The target is the toxin RelE3 from Gammaproteobacteria.

Target sequence: MATVVYSARALDHLEQAFAFLRRENPRAARESVVAIRSAATLLAAHPLAGRRLHGDIRELVISFGQTGYVALYRFVPARQEIRILAIRHQRELHYRP

Starting nanobody, numbered sequentially along the chain: QVQLVESGGGSVQAGGSLRLSCAASGSISSFKLIAWFRQAPGKGREGVAVILLIPDYADAVKGRFTISQDNAKNTLYLQMNSLKPEDTAMYYCAASGGVRISGPLIGEGDLDYWGQGTQVTVSS

All structures and changes in binding described here were computed, and none was measured in the lab.

The first candidate carried L52I/L105P, and following these mutations, predicted binding to the target was greatly reduced. The binder's Leu52, in CDR2, had only grazed target Val33, while its Leu105, in CDR3, had made a backbone hydrogen bond to target Arg37. Proline restricts the backbone and has no amide hydrogen, so it may have disturbed that bond, but no reliable complex emerged to show which mutation did the damage.

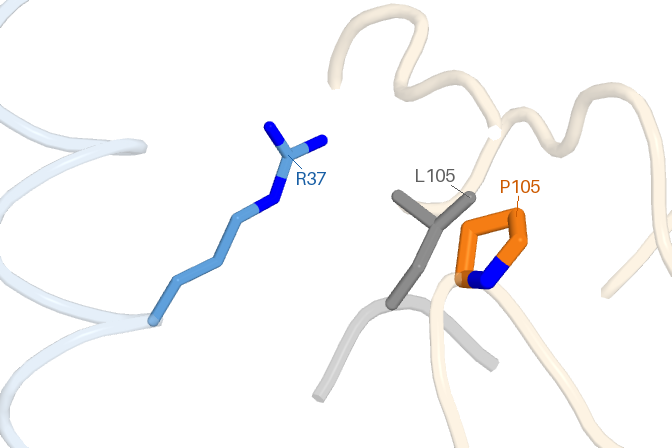
L105P beside target Arg37, with the old side chain in gray, the new one in orange and the target in blue. The close-ups each come from a single predicted structure, whose polar contacts are dashed; the text goes by what most predictions agree on, which may be fewer bonds.

According to the prediction, D56S made the starting binder much worse at holding the target. Asp56 in the binder's CDR2 had formed a salt bridge with Arg37 on a target helix. Serine is short and uncharged, and with it the binder could not be placed with confidence, suggesting that the starting interface leaned heavily on this charge pair.

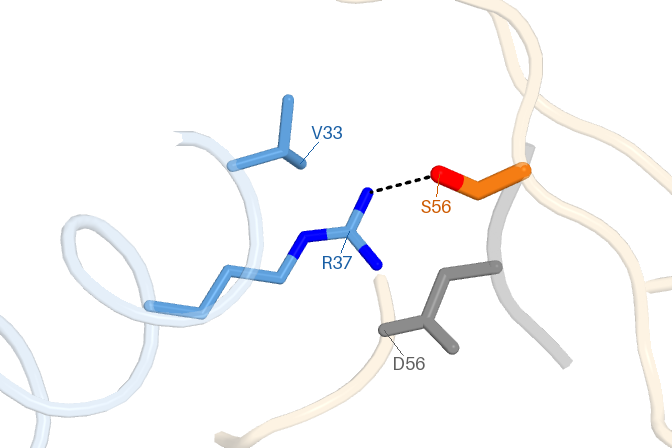
D56S with target Val33 and Arg37.

As for K32G/L52V/L53S, this candidate was predicted to bind far more loosely than the start. The binder's Lys32, in CDR1, had rested against target Leu11 and paired with Glu15, while its Leu53 had nestled among target Leu14, Glu15, Phe18 and Val33. Removing a charge and a hydrophobic anchor together could explain why no convincing pose remained.

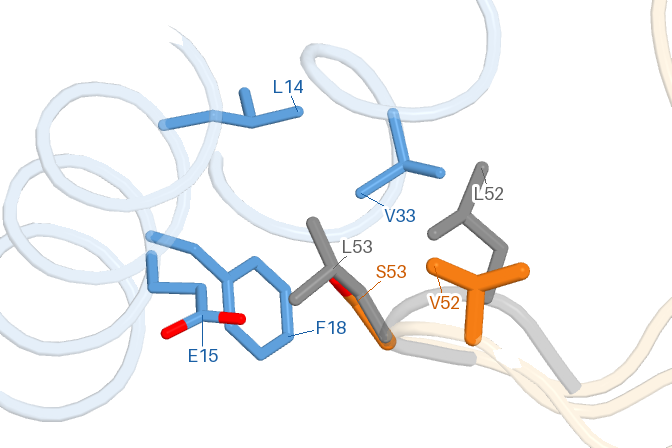
L53S and L52V overlaid on the earlier design's pose, near target Leu14, Glu15, Phe18 and Val33.

Following I54G/R100Y/I101P, modelled binding fell sharply. The binder's Ile54 had covered target Phe18, Arg30 and Val33. In its CDR3, Arg100 had lain along target Thr3 and Val5 and formed a salt bridge with Glu81, and its Ile101 had shared a backbone hydrogen bond with target Val4. The new pose was uncertain, but each mutation was a plausible culprit: glycine offers no side chain, tyrosine has no positive charge, and proline pairs poorly with a strand.

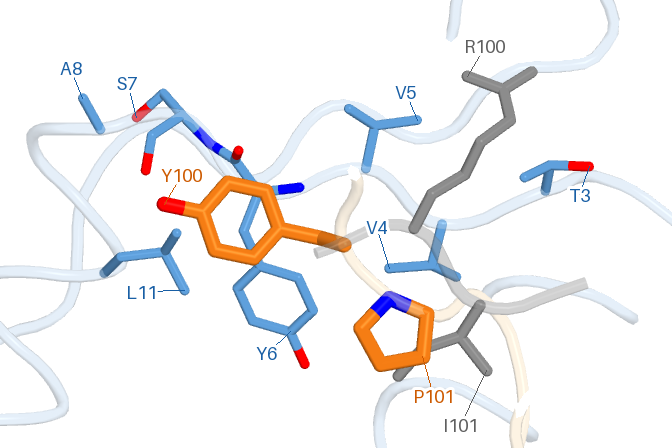
R100Y and I101P overlaid on the earlier design's pose, with target Thr3 through Ala8 and Leu11.

The prediction for L53M/V99F/L105E was a much poorer hold on the target. Besides changing the binder's Leu53 and Leu105, this candidate replaced its Val99, which had paired backbone to backbone with target Tyr6 and fitted against Tyr6 and Leu11. Phenylalanine may have been too bulky there, though with three mutations and no dependable structure, that is a guess.

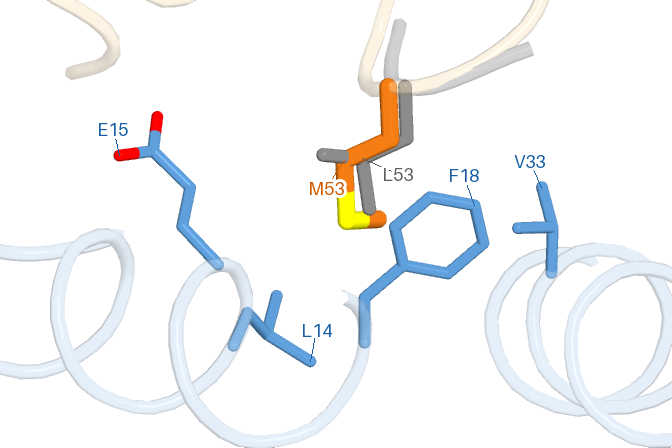
L53M among target Leu14, Glu15, Phe18 and Val33.

With G97H/I101W, the binder was predicted to bind more tightly than the start, and it became the best design so far. Its Trp101 kept the backbone hydrogen bond to target Val4 and laid a broad ring against target Val4, Ala40 and Thr41. The binder's Leu53 lost contact with target Glu15, and its His97, like the glycine before it, had no consistent partner on the target. The extra buried surface is a tempting explanation, but neither mutation was tried alone. Both were carried forward.

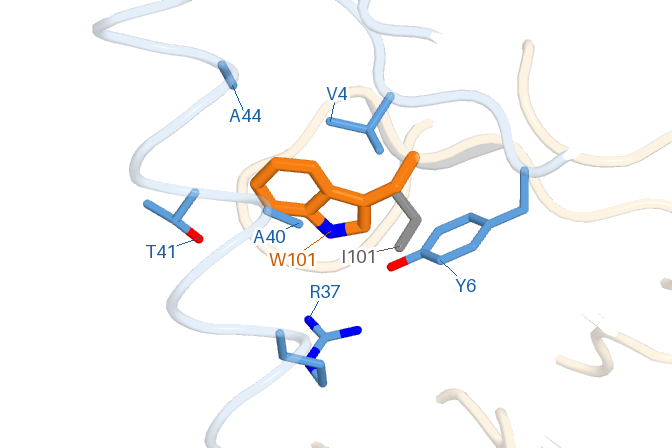
I101W with target Val4, Tyr6, Arg37, Ala40, Thr41 and Ala44.

After L52I/D56L/G98I was added to that design, computed binding dropped steeply. The binder's Leu56 merely brushed target Arg37, where aspartate had made a salt bridge. Its Ile52 found no steady contact, and its Ile98 hardly reached target Val5. The pose also shifted, separating binder Lys32 from target Glu15 and the ring of binder Trp101 from target Val4. New contacts with target Leu11, Arg37 and Val4 apparently did not compensate.

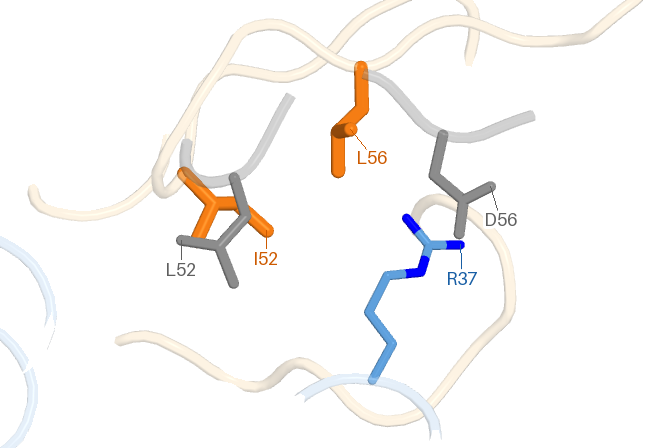
D56L and L52I beside target Arg37.

According to the prediction, D56S, now on the G97H/I101W design, left the binder worse at holding the target. The salt bridge to target Arg37 gave way to a faint touch. The binder's Trp101 traded target Thr41 for Arg37, and its Leu53 regained target Glu15. The penalty was smaller than in the starting design, perhaps because the rest of the interface now offered more support.

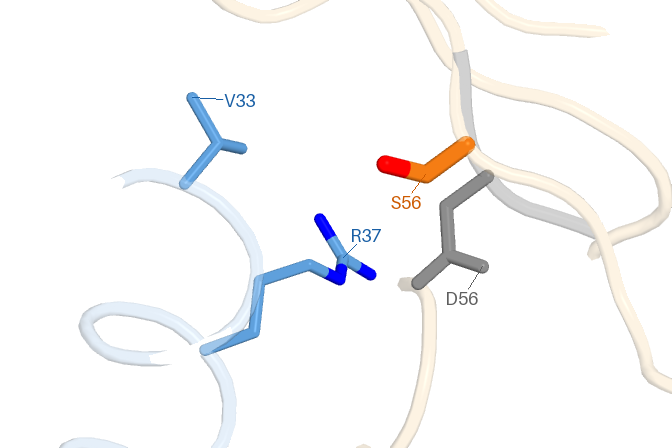
D56S in the G97H/I101W design, with target Val33 and Arg37.

As for L52F on its own, the candidate was expected to bind more tightly, and it took over as the best design so far. Where leucine had just skimmed target Val33, the binder's Phe52 settled against target Tyr6, Leu11 and Leu14 and made a backbone hydrogen bond to Arg37. The larger, flat ring probably filled a hydrophobic space between the target's strand and helix that leucine had left open. The design now carried L52F/G97H/I101W.

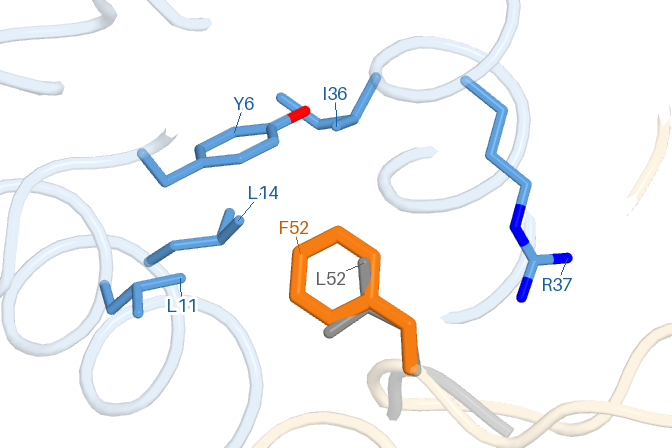
L52F among target Tyr6, Leu11, Leu14, Ile36 and Arg37.

Following F52L/L53I/R100S, predicted binding was much weaker. Back as leucine, binder position 52 made only glancing contact with target Leu11 and Val33. The binder's Ser100 stayed against target Val5 but lost the salt bridge to Glu81, and its Lys32 lost its packing against target Glu15. Its Ile53 kept the same neighbors as leucine, so the missing ring and charge seem the likelier causes.

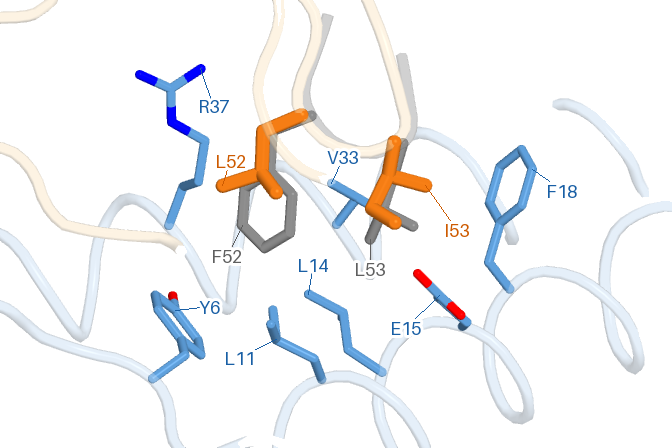
L53I and F52L with target residues including Tyr6, Leu11, Leu14, Phe18 and Val33.

In the prediction, K32Y/D56K made the binder far worse at holding the target. Both of the original binder residues had formed salt bridges, Lys32 with target Glu15 and Asp56 with target Arg37. Tyrosine removed one charge, and lysine reversed the other, presumably inviting repulsion from the arginine. No trustworthy pose was found.

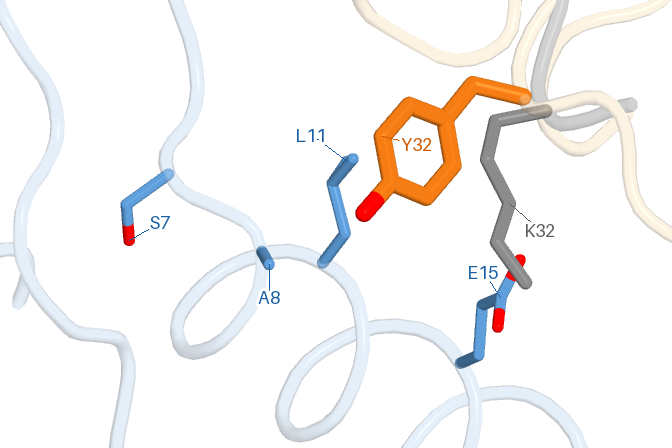
K32Y overlaid on the earlier design's pose, near target Ser7, Ala8, Leu11 and Glu15.

With K32T/W101H, the modelled binder held on more loosely than the best design so far. Its Thr32 touched target Leu11 and offered Glu15 a hydrogen bond in place of the salt bridge. Its His101 kept the backbone bond to target Val4 but lost tryptophan's packing against Val4, Ala40 and Thr41. The bond from binder Phe52 to target Arg37 also disappeared, and any of these losses could have contributed.

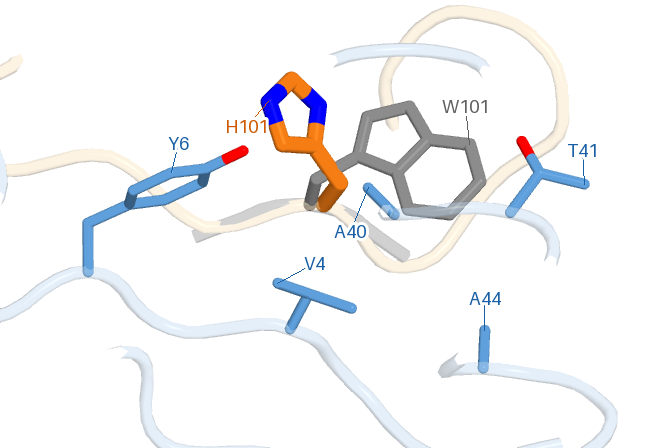
W101H with target Val4, Tyr6, Ala40, Thr41 and Ala44.

Following D56S on the design containing Phe52, computed binding was reduced. Serine again gave up the salt bridge and scarcely reached target Arg37. That arginine also lost its hydrogen bonds to the backbone of binder Phe52 and Ile54, while gaining one to binder Leu105 and a contact with Trp101. The aspartate may have helped hold the arginine against CDR2.

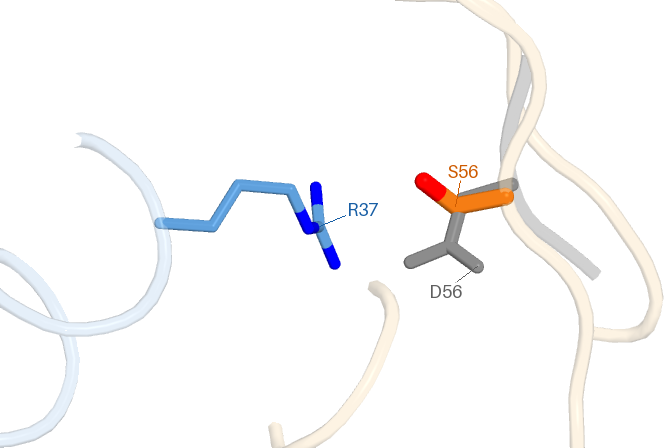
D56S in the L52F/G97H/I101W design, beside target Arg37.

According to the prediction, F52Y/L53G greatly weakened the binder's grip and left its placement unresolved. Tyrosine added a polar hydroxyl to a ring that had faced target Tyr6, Leu11 and Leu14. Glycine removed the side chain that had covered target Leu14, Glu15, Phe18 and Val33. Either change could suit this largely greasy surface poorly, and the candidate did not separate them.

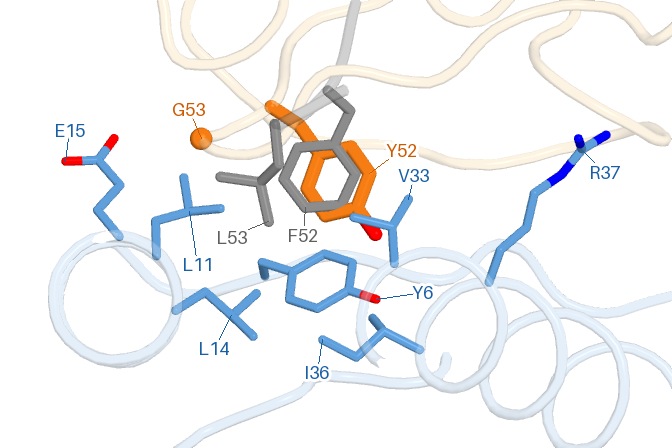
F52Y and L53G with target residues including Tyr6, Leu11, Leu14, Glu15 and Val33.

As for K32M/L53N, much looser binding was predicted, again without a credible complex. Methionine is about as long as the binder's Lys32 but cannot form its salt bridge with target Glu15. Asparagine is close to the binder's Leu53 in size but presents a polar amide to target Leu14, Phe18 and Val33. Matching size alone was apparently not enough.

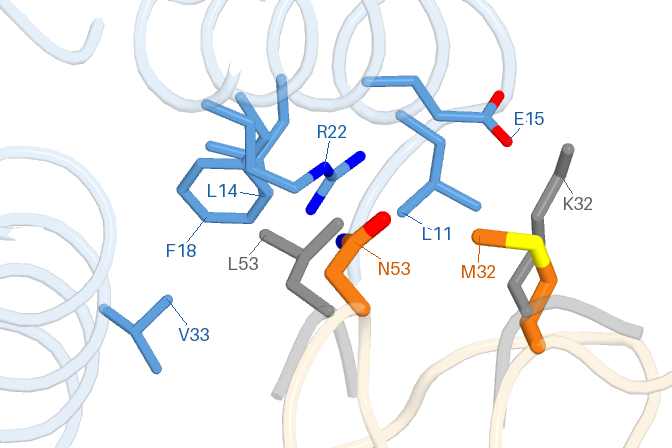
L53N and K32M near target Leu11, Leu14, Glu15, Phe18, Arg22 and Val33.

Following P55K, modelled binding was greatly reduced. The binder's Pro55 had only a marginal contact with target Arg37, and lysine had an equally faint one with target Arg30. Its neighbors lost more: binder Phe52 and Ile54 gave up their backbone hydrogen bonds to target Arg37, and binder Asp56 no longer packed against it. The proline probably mattered by shaping CDR2.

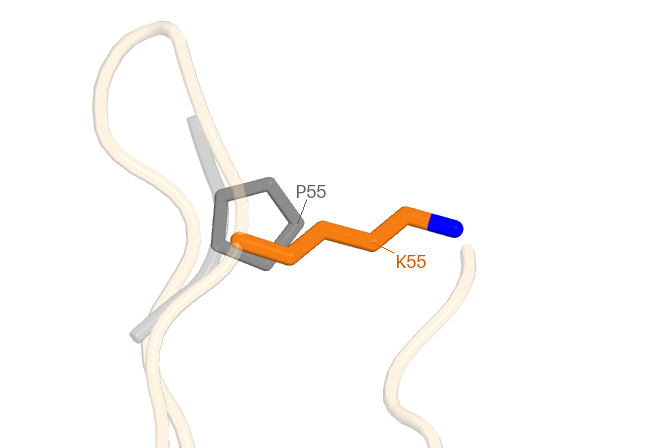
P55K, with no target residue close enough to be drawn.

According to the prediction, D56S/W101I/I106V made the binder better at holding the target, and all three mutations were kept. The contacts do not explain this. The binder's Ser56 lost the salt bridge to target Arg37, and its Phe52 and Ile54 lost their backbone bonds to that residue. Its Ile101 kept the backbone bond to target Val4 without tryptophan's packing, and its position 106 had no steady target contact before or after. Since D56S alone had hurt the same design, its effect seems to depend on the accompanying mutations.

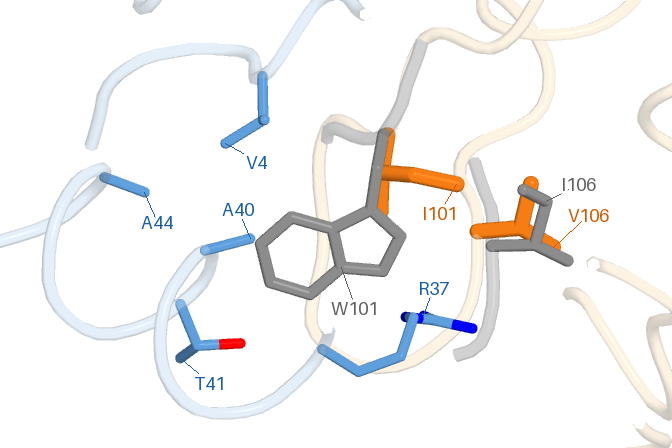
W101I and I106V with target Val4, Arg37, Ala40, Thr41 and Ala44.

That candidate was the best overall, with a confidently modelled interface and far better predicted binding than the start. With binder position 101 back to isoleucine, its net mutations were L52F/D56S/G97H/I106V.

Final sequence: QVQLVESGGGSVQAGGSLRLSCAASGSISSFKLIAWFRQAPGKGREGVAVIFLIPSYADAVKGRFTISQDNAKNTLYLQMNSLKPEDTAMYYCAASHGVRISGPLVGEGDLDYWGQGTQVTVSS

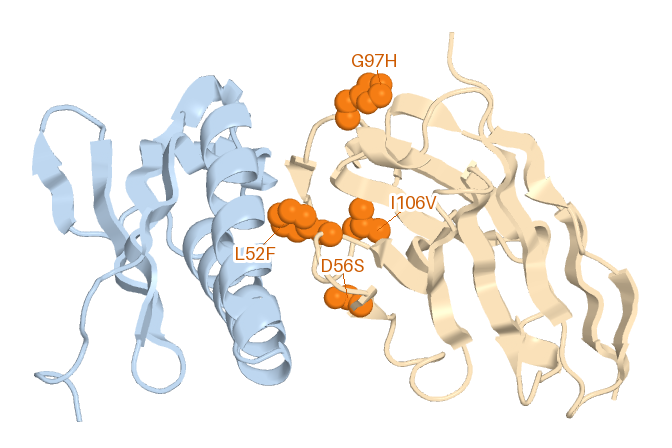
The whole final complex, with the target in pale blue, the binder in pale orange and the side chains that differ from the start as orange spheres.

Against RelE3, the predictions favored a hydrophobic CDR2 laid across the target's helices. The clearest gain was phenylalanine at binder position 52, reaching target Tyr6, Leu11 and Leu14. Beside it, the binder's Leu53 and Ile54 covered the patch around target Phe18 and Val33, with its Pro55 probably setting the loop's shape.

Along the target's strand, the favored designs paired the backbones of binder positions 99 and 101 with target Tyr6 and Val4, using valine at 99 and either isoleucine or tryptophan at 101. They also kept positive charges at binder Lys32 and Arg100, facing target Glu15 and Glu81, although neither was changed in isolation. Aspartate at binder position 56, opposite target Arg37, was preferred whenever serine was the only change, yet was dispensable alongside W101I/I106V. The binder's His97 and Val106 belonged to improved candidates, but their individual roles remained unknown.

The predictions disfavored candidates that put small or polar residues at binder positions 53 and 54, removed the charge at 32 or 100, introduced lysine at 55 or 56, or placed proline where the CDR3 backbone bonded to the target. Most of those changes came in combinations, so they are best treated as cautions.